The starting design was a 74-residue minibinder with three helices, set against a largely helical face of a type II toxin-antitoxin RelE/ParE family toxin from Bacteroidota. All structures and effects described here are predictions of a structural model, plausible but untested by experiment.

Target sequence: MDEYRFRVDFLEEAKEFLSEQNEKTRKKILYNIWKARSINDKELFKKLQDEIWEFRTKYSGAYYRLFAFWNKEDNTDTVVIATHGLIKKTDKIPLSEIEHAEKLRKKYFNDKKKKK

Starting design: GPLYARLSPAQRRIVEEAVDRLFGGPNDDWSPEERARRAAEMEAAYRNLPEEVYEQIRSFADVFAELRAKDARR

Structure prediction before any mutation:
Amino acid sequence: MDEYRFRVDFLEEAKEFLSEQNEKTRKKILYNIWKARSINDKELFKKLQDEIWEFRTKYSGAYYRLFAFWNKEDNTDTVVIATHGLIKKTDKIPLSEIEHAEKLRKKYFNDKKKKK
Amino acid sequence: GPLYARLSPAQRRIVEEAVDRLFGGPNDDWSPEERARRAAEMEAAYRNLPEEVYEQIRSFADVFAELRAKDARR
């Protein structure tokens, strides 16, 4: 009965981050994002702060994050938008990264308004 | 629950094989001819998947193609 929980789209900064990783790492990150669409697991995808969520991957001793937000339009199509990525260096996500994700979120919705 | 969790064991294996081919299978040793044969087998197997599952596999394949193009330009 239930369908996928969401589709995923990637903003340019998220794609640039992925392109900076070696092929095995980028594949692992994208595979975990694929799984998060079907598996409700906070180790893969969870809320970080306010409207910002994070996709999570641990691979080869490093901790990867792609920040994201929900786009829930009035139709039935639910999309999560990945904004940009980070290799985590401490236990805390820097506040500046959350603020950047929020800036990208606001730009995303403002751009949609202009095209109406 | 999630659609992936509701797939039959056979459907899950098809999805996992498709995902391995798209995201990095462990078998980089396959010849081009062997890859072509297995791709044809996967195409037939996709008929056993819900349309949304197939379309999402294609969506991620498109992302990988874009990333490979970015690599080639650097």

Binder residues V19 and F23 in helix 1, with I57, F60 and F64 in helix 3, covered a hydrophobic patch formed by target L30, Y31, I33 and W34. Beside it, binder Q56 hydrogen-bonded to target R37. Farther along helix 3, binder L67 lay among target K15, L18, S19 and R26, ringed by salt bridges from binder E66, K70 and D71. Each step was compared with the parent, the best design up to that point.

## Step 1: Y4P/D28G

The Y4P/D28G variant was predicted to bind more tightly and became the parent. Binder Y4, in the N-terminal loop, had rested against target S38, whereas proline only grazed target Y4. Binder loop position 28 made no lasting contact in either form. Elsewhere, binder Q56 gained a hydrogen bond to the backbone of target V8, and binder F60 reached target V8 and F10. Helix 3 may have seated better, although the two mutations were not separated.

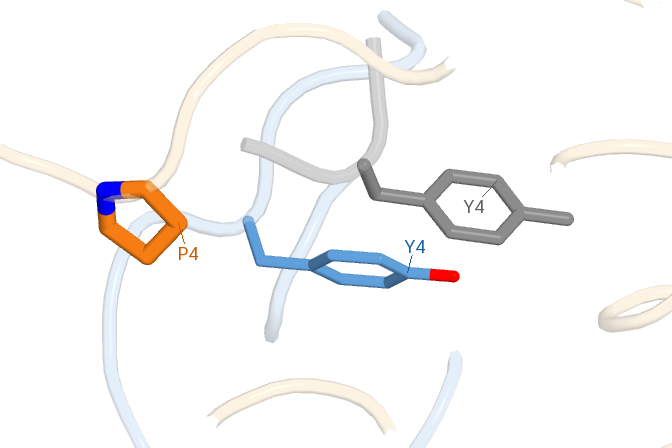
Y4P near target Y4, with the old binder laid onto the new pose; the old side chain is gray, the new one orange and target residues blue. In every panel, a dashed line is a polar contact in that particular model; the text goes by what most predictions agree on, which may be fewer bonds.

## Step 2: R12Y/V15F

R12Y/V15F, in helix 1, gave a large predicted loss and was discarded. Binder R12 had formed a salt bridge with target D2, and binder V15 had lightly brushed target Y4 and W34. The variant could not be placed reliably, so the lost charge pair and crowding by two aromatic rings remained only possible causes.

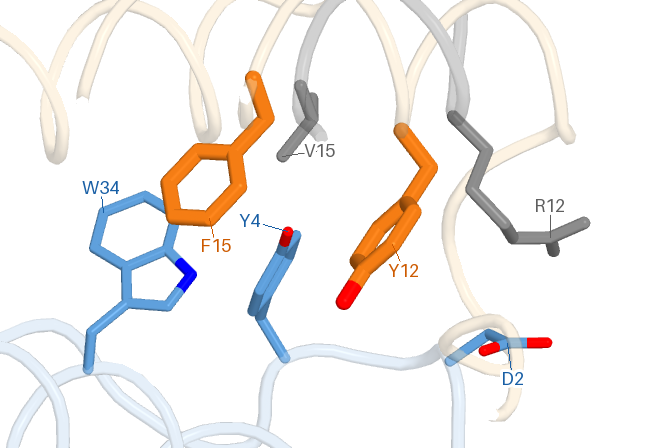
V15F and R12Y laid onto the parent's pose, with target D2, Y4 and W34.

## Step 3: G1Q/R6D

G1Q/R6D underperformed severely in silico and was not kept. In the parent's N-terminal loop, G1 had skimmed target T76 and R6 had paired with target E3. No dependable binding geometry emerged for the variant. Aspartate might be repelled by the target's acidic N-terminus, but its effect could not be distinguished from that of G1Q.

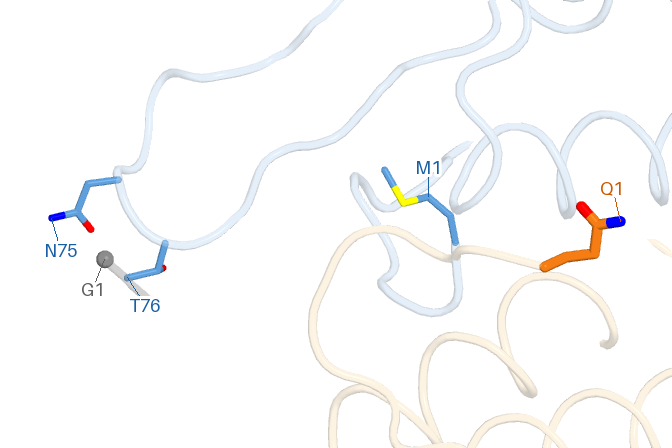
G1Q superposed on the parent's pose, with target M1, N75 and T76.

## Step 4: R12K/E55L

R12K/E55L left predicted binding essentially unchanged, and the parent stayed. Two salt bridges disappeared, from binder R12 to target D2 and from binder E55, in helix 3, to target R7. The lysine just reached target M1, the leucine found no regular partner, and binder G25 gained a backbone hydrogen bond to target K27. The bridges were apparently dispensable, or else the new bond offset their loss.

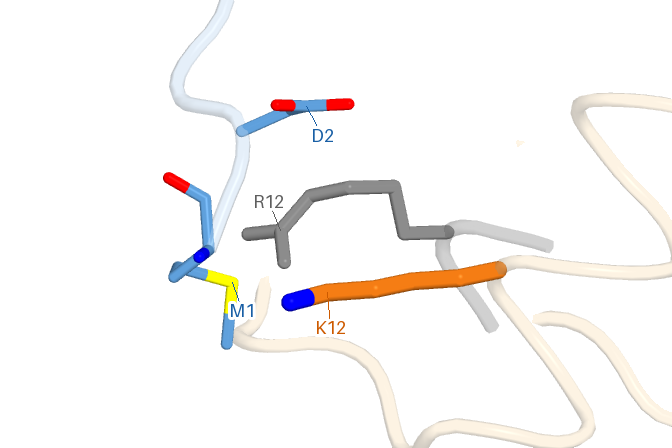
R12K beside target M1 and D2.

## Step 5: R6E

R6E was expected to make a weaker binder and was set aside. The arginine had lain against target E3 in a salt bridge, while glutamate held no persistent contact. Binder Q56 gained contact with target Y4, but binder F60 left target V8 and binder R74 lost a hydrogen bond to target S19. As with R6D, a negative charge probably suited this acidic end of the target poorly.

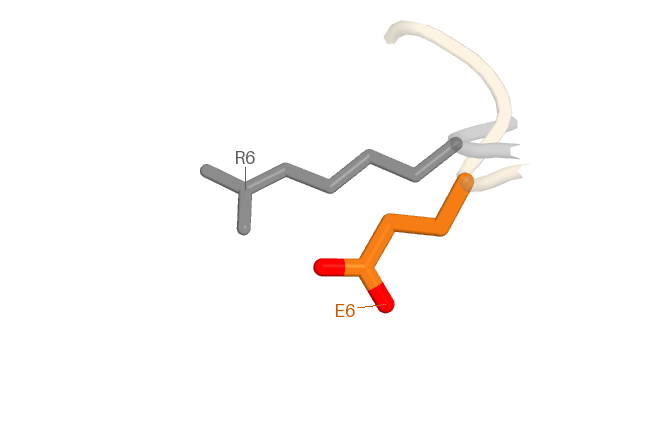
R6E with the old binder laid onto the new pose and no target residue close enough to draw.

## Step 6: Y46R

Y46R outperformed the parent in silico and was carried forward. Neither side chain at this helix 2 position steadily engaged the target. Elsewhere, the backbone of binder G25 bonded to target K27, and binder N27 and D71 settled against target E23 and R26, respectively, while binder Q56 and F60 released target V8. The benefit was presumably indirect, perhaps through the positioning of the loop after helix 1.

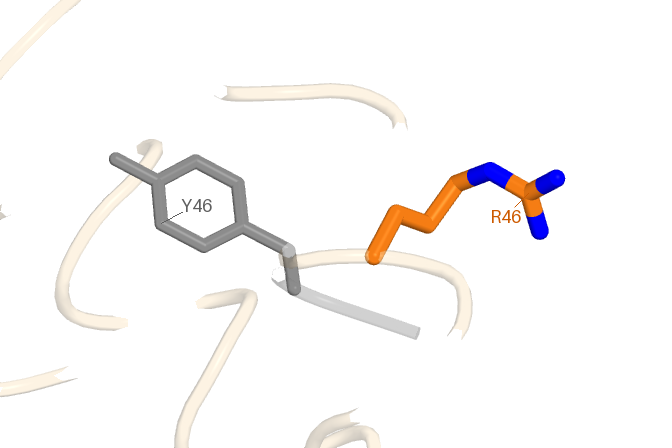
Y46R, with no target residue near enough to show.

## Step 7: P4Y/L7V

The P4Y/L7V variant was predicted to bind far more weakly and was dropped. Binder P4 had by then come to rest on target E3, whereas tyrosine only brushed target Y4. Binder loop position 7 had no stable contact before or after. Although binder F60 regained target V8, binder K70, D71 and R74 lost interactions with target E16, R26 and S19, respectively. This suggested that changes in the N-terminal loop could loosen the distant end of helix 3.

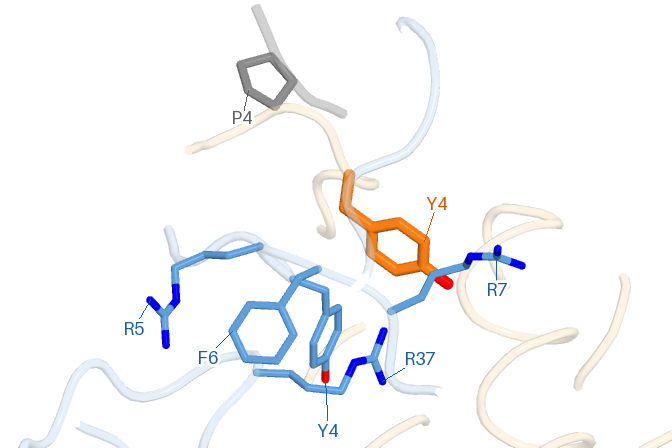
P4Y with target Y4, R5, F6, R7 and R37, the old binder overlaid on the new pose.

## Step 8: Q56W

A large predicted loss followed Q56W, and the parent was retained. Binder Q56 had fitted among target Y4, R7, W34 and R37, hydrogen-bonding to the last. The variant's position on the target was uncertain. Tryptophan was probably too bulky for this enclosed site, and it lacks the amide oxygen that can accept a hydrogen bond from arginine.

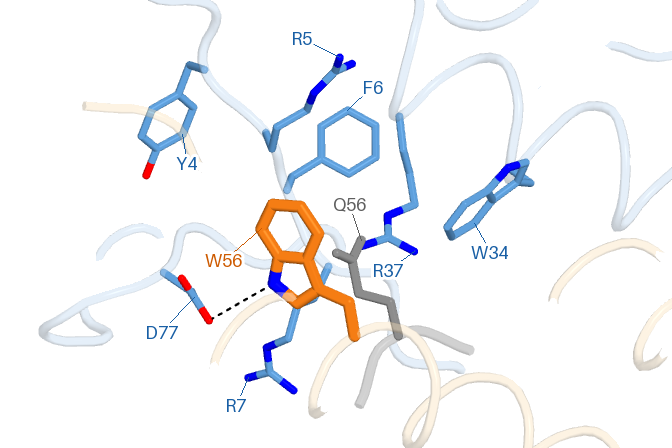
Q56W among target Y4, R5, F6, R7, W34, R37 and D77.

## Step 9: Q56D/R74Y

Q56D/R74Y greatly underperformed in silico and was rejected. Binder D56 formed a salt bridge with target R37 and a hydrogen bond to target Y4, but no longer reached target R7 or W34. At the binder's C-terminus, tyrosine gave up the arginine's hydrogen bonds to target S19 and its contact with target E20. Binder N27, I57 and F60 also parted from target E23, W34 and L30, respectively. The new polar bonds apparently could not repay these combined losses.

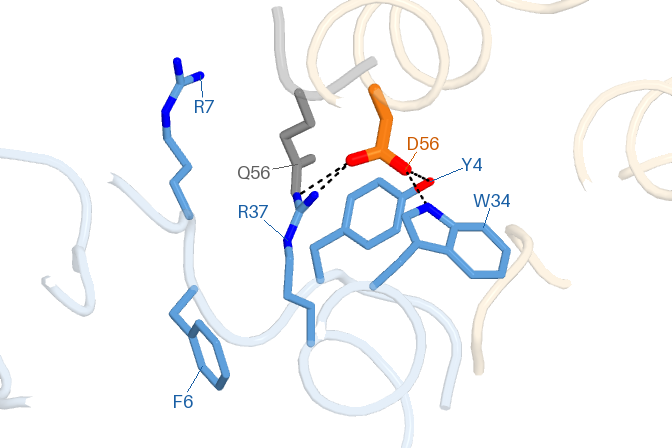
Q56D with target Y4, F6, R7, W34 and R37.

## Step 10: G25V/N48A

G25V/N48A was predicted to bind more weakly, leaving the parent in place. Binder V25 kept the backbone hydrogen bond to target K27, and position 48 in binder helix 2 remained without a steady partner. However, binder N27 and D71 lost their packing with target E23 and R26. A branched residue may have restricted the loop, though a cost from N48A could not be excluded.

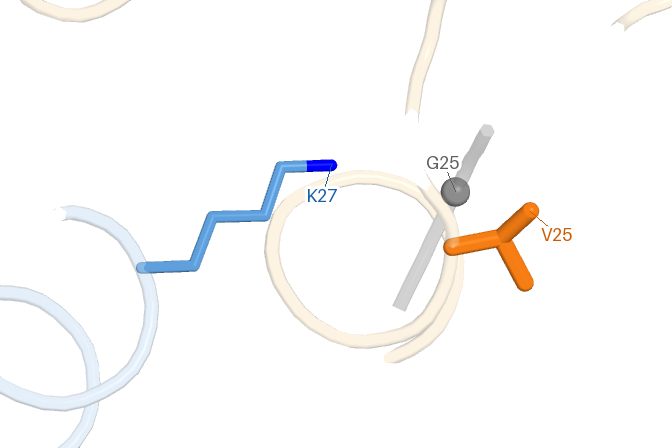
G25V next to target K27.

## Step 11: P4Y

P4Y alone was expected to give a much weaker binder and was not adopted. The proline's contact with target E3 vanished without replacement. Binder D71 again lost packing with target R26, and binder R74 withdrew from target E20 and the backbone of target S19. This reversion was thus sufficient for a large predicted loss without L7V, possibly because proline held the N-terminal loop in a favorable shape.

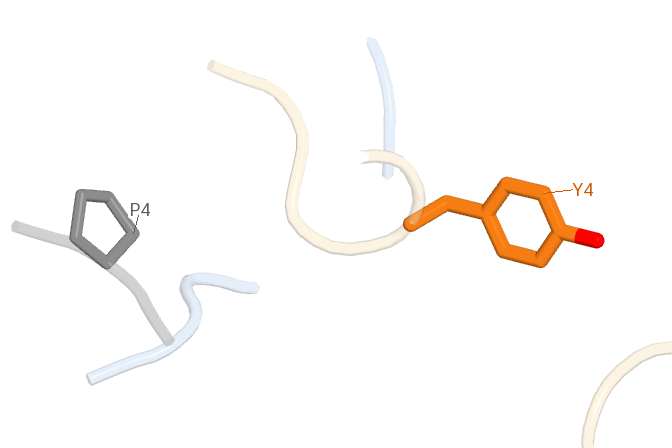
P4Y with the old binder superposed on the new pose and no target residue within drawing range.

## Step 12: L7E

L7E produced a large predicted loss and was discarded. Binder L7 had made no sustained target contact, yet the variant could not be positioned with any certainty. The contacts did not explain this result. Glutamate may have disturbed the binder's own packing or been repelled by nearby target D2.

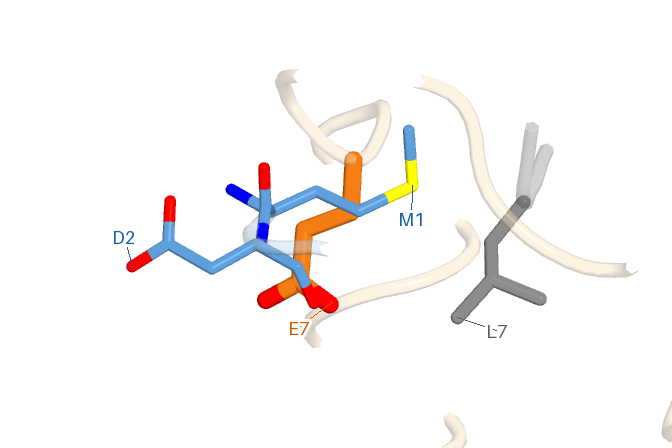
L7E laid onto the parent's pose, near target M1 and D2.

## Step 13: G25P/L67I

G25P/L67I underperformed in silico and was not kept. Binder I67 met the same target residues as leucine had: K15, L18, S19 and R26. Binder P25 lost the backbone bond to target K27, although binder G24 acquired one, and binder R68 came close to that like-charged lysine. Binder N27 left target E23, and binder F60 exchanged target L30 for V8. Either a stiffened loop or altered branching in helix 3 could have been responsible.

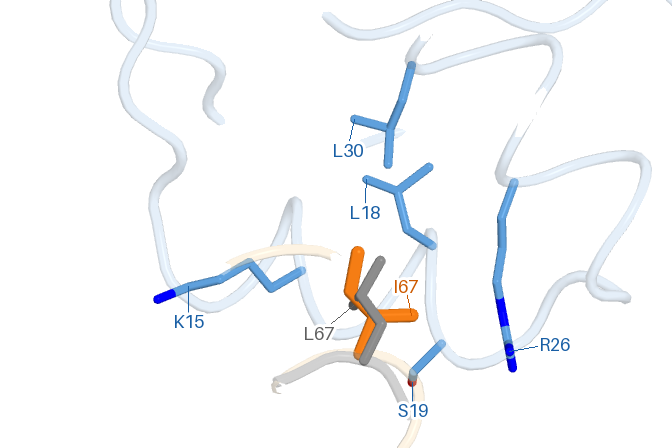
L67I with target K15, L18, S19, R26 and L30.

## Step 14: R6M/G28N

With R6M/G28N, binding was predicted to be far weaker, so the parent stood. Binder R6 no longer had a steady partner in this parent, and methionine only grazed target D2. Asparagine lost the faint contact of binder G28 with target E23, while binder G25 and N27 let go of target K27 and E23. That pattern suggested a need for glycine in the loop, but R6M may also have contributed.

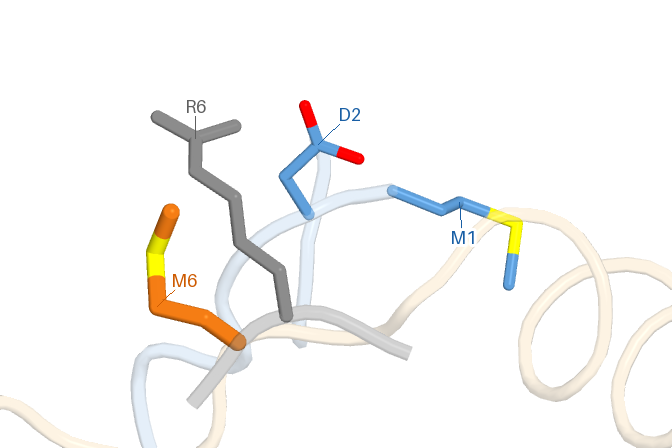
R6M near target M1 and D2.

## Step 15: E41A

E41A brought a predicted gain, and the variant became the parent. Neither glutamate nor alanine at this helix 2 position consistently touched the target. Binder L7, however, now lay against target D2, and binder G24 added a backbone hydrogen bond to target K27. Alanine favors helices and may have steadied the scaffold behind the contacting loops.

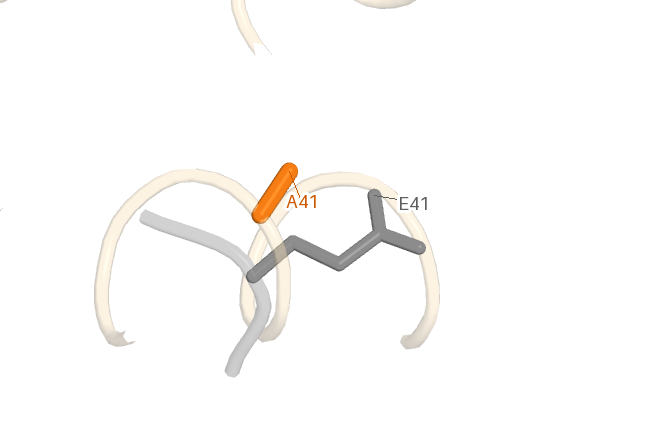
E41A with the old binder laid onto the new pose and no target residue close enough to appear.

## Step 16: F60I

The F60I variant was expected to be a far weaker binder and was dropped. From the middle of helix 3, binder F60 had spanned target F10, L30, I33, W34 and R37. With isoleucine, no reliable arrangement of the complex was found. Hydrophobicity alone seemed insufficient, as a shorter, branched side chain probably could not fill the space occupied by the ring.

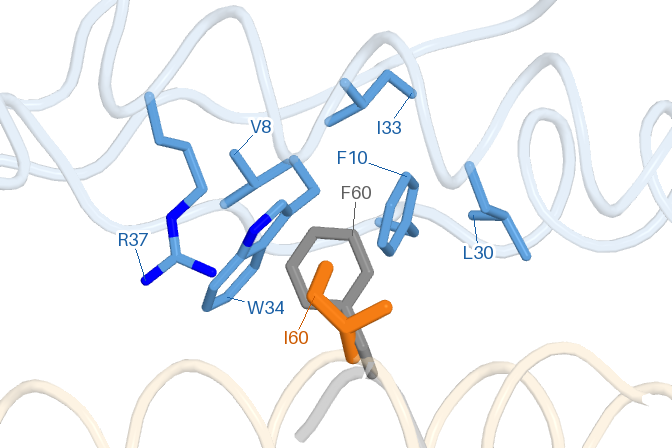
F60I among target V8, F10, L30, I33, W34 and R37.

## Step 17: V19Y/R74Y

V19Y/R74Y underperformed by a wide margin in silico and was set aside. Binder V19 had touched target Y31 and W34, but tyrosine kept only W34. Binder Y74 again failed to bond with target S19. Binder G24 and Q56 lost hydrogen bonds to target K27 and R37, and binder I57 left target W34. The larger residue in helix 1 may have wedged the interface apart, although neither mutation was tested alone.

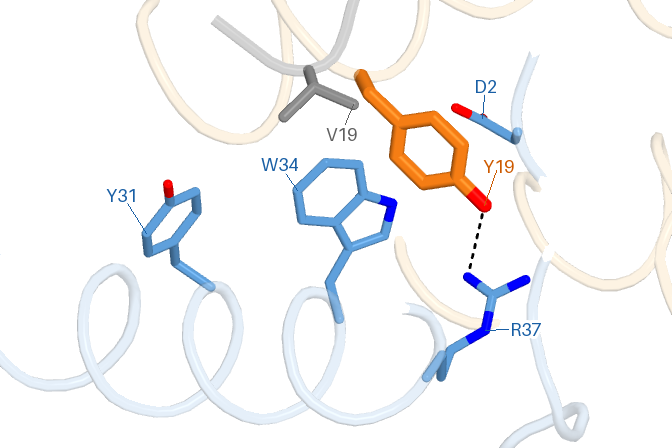
V19Y with target D2, Y31, W34 and R37.

## Step 18: G1Q/G25V

G1Q/G25V was predicted to bind much more weakly and was not retained. Binder Q1 lost the glycine's marginal contact with target T76, and binder L7 left target D2. Binder V25 still bonded through its backbone to target K27, but binder G24 and N27 lost their bonds to that lysine, with N27 turning to target E23. Both loops appeared disturbed, and the share of each mutation was unresolved.

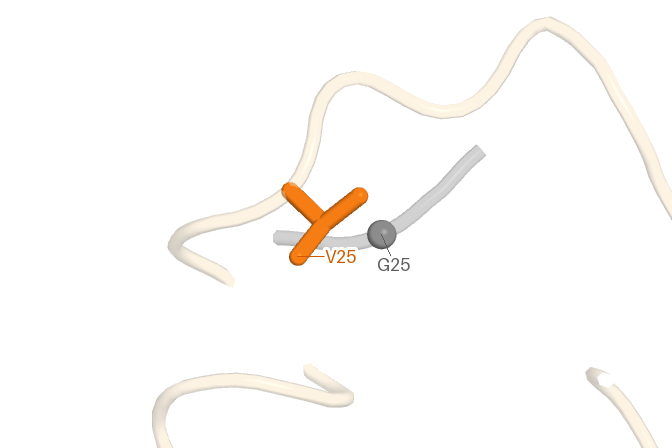
G25V, with no target residue close enough to be drawn.

## The resulting design

The best design carried Y4P/D28G/E41A/Y46R and was predicted to bind far more tightly than the start, with a confidently modelled interface.

Final design: GPLPARLSPAQRRIVEEAVDRLFGGPNGDWSPEERARRAAAMEAARRNLPEEVYEQIRSFADVFAELRAKDARR

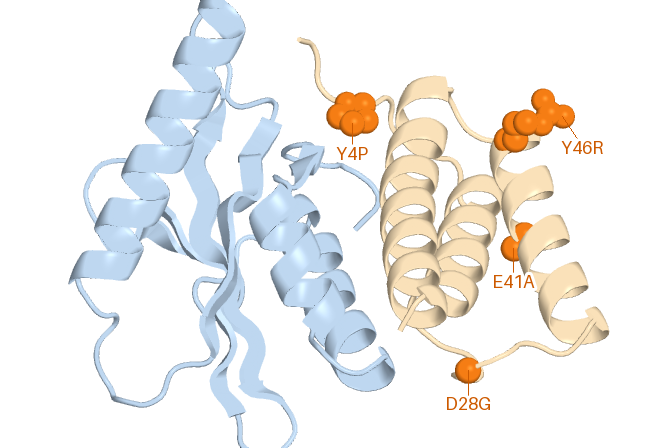
The whole final complex, with the target pale blue, the binder pale orange and side chains that differ from the start as orange spheres.

The predictions favored a closely fitted hydrophobic center over target L30, Y31, I33 and W34, supplied by aromatic binder residues F23, F60 and F64 and by the smaller V19 and I57. Binder V63 and L67 extended this surface to target F10 and L18. At its border, glutamine at binder position 56 combined moderate size with a hydrogen bond to target R37. The end of helix 3 complemented the target's charges, pairing binder E66 with target K15, binder R68 with target E23, binder K70 with target E12 and E16, and binder D71 with target R26. Binder R74 added hydrogen bonds to target S19.

The favored binder also had a glycine-rich loop at positions 24 to 28 that offered its backbone to target K27 and E23, proline at position 4, and alanine and arginine at the noncontacting positions 41 and 46. Single mutations argued against isoleucine at binder position 60, tryptophan at 56, tyrosine at 4 and glutamate at 6 or 7. Paired mutations argued, less conclusively, against replacing the binder's loop glycines or R74, and against adding aromatic bulk to the target-facing side of helix 1.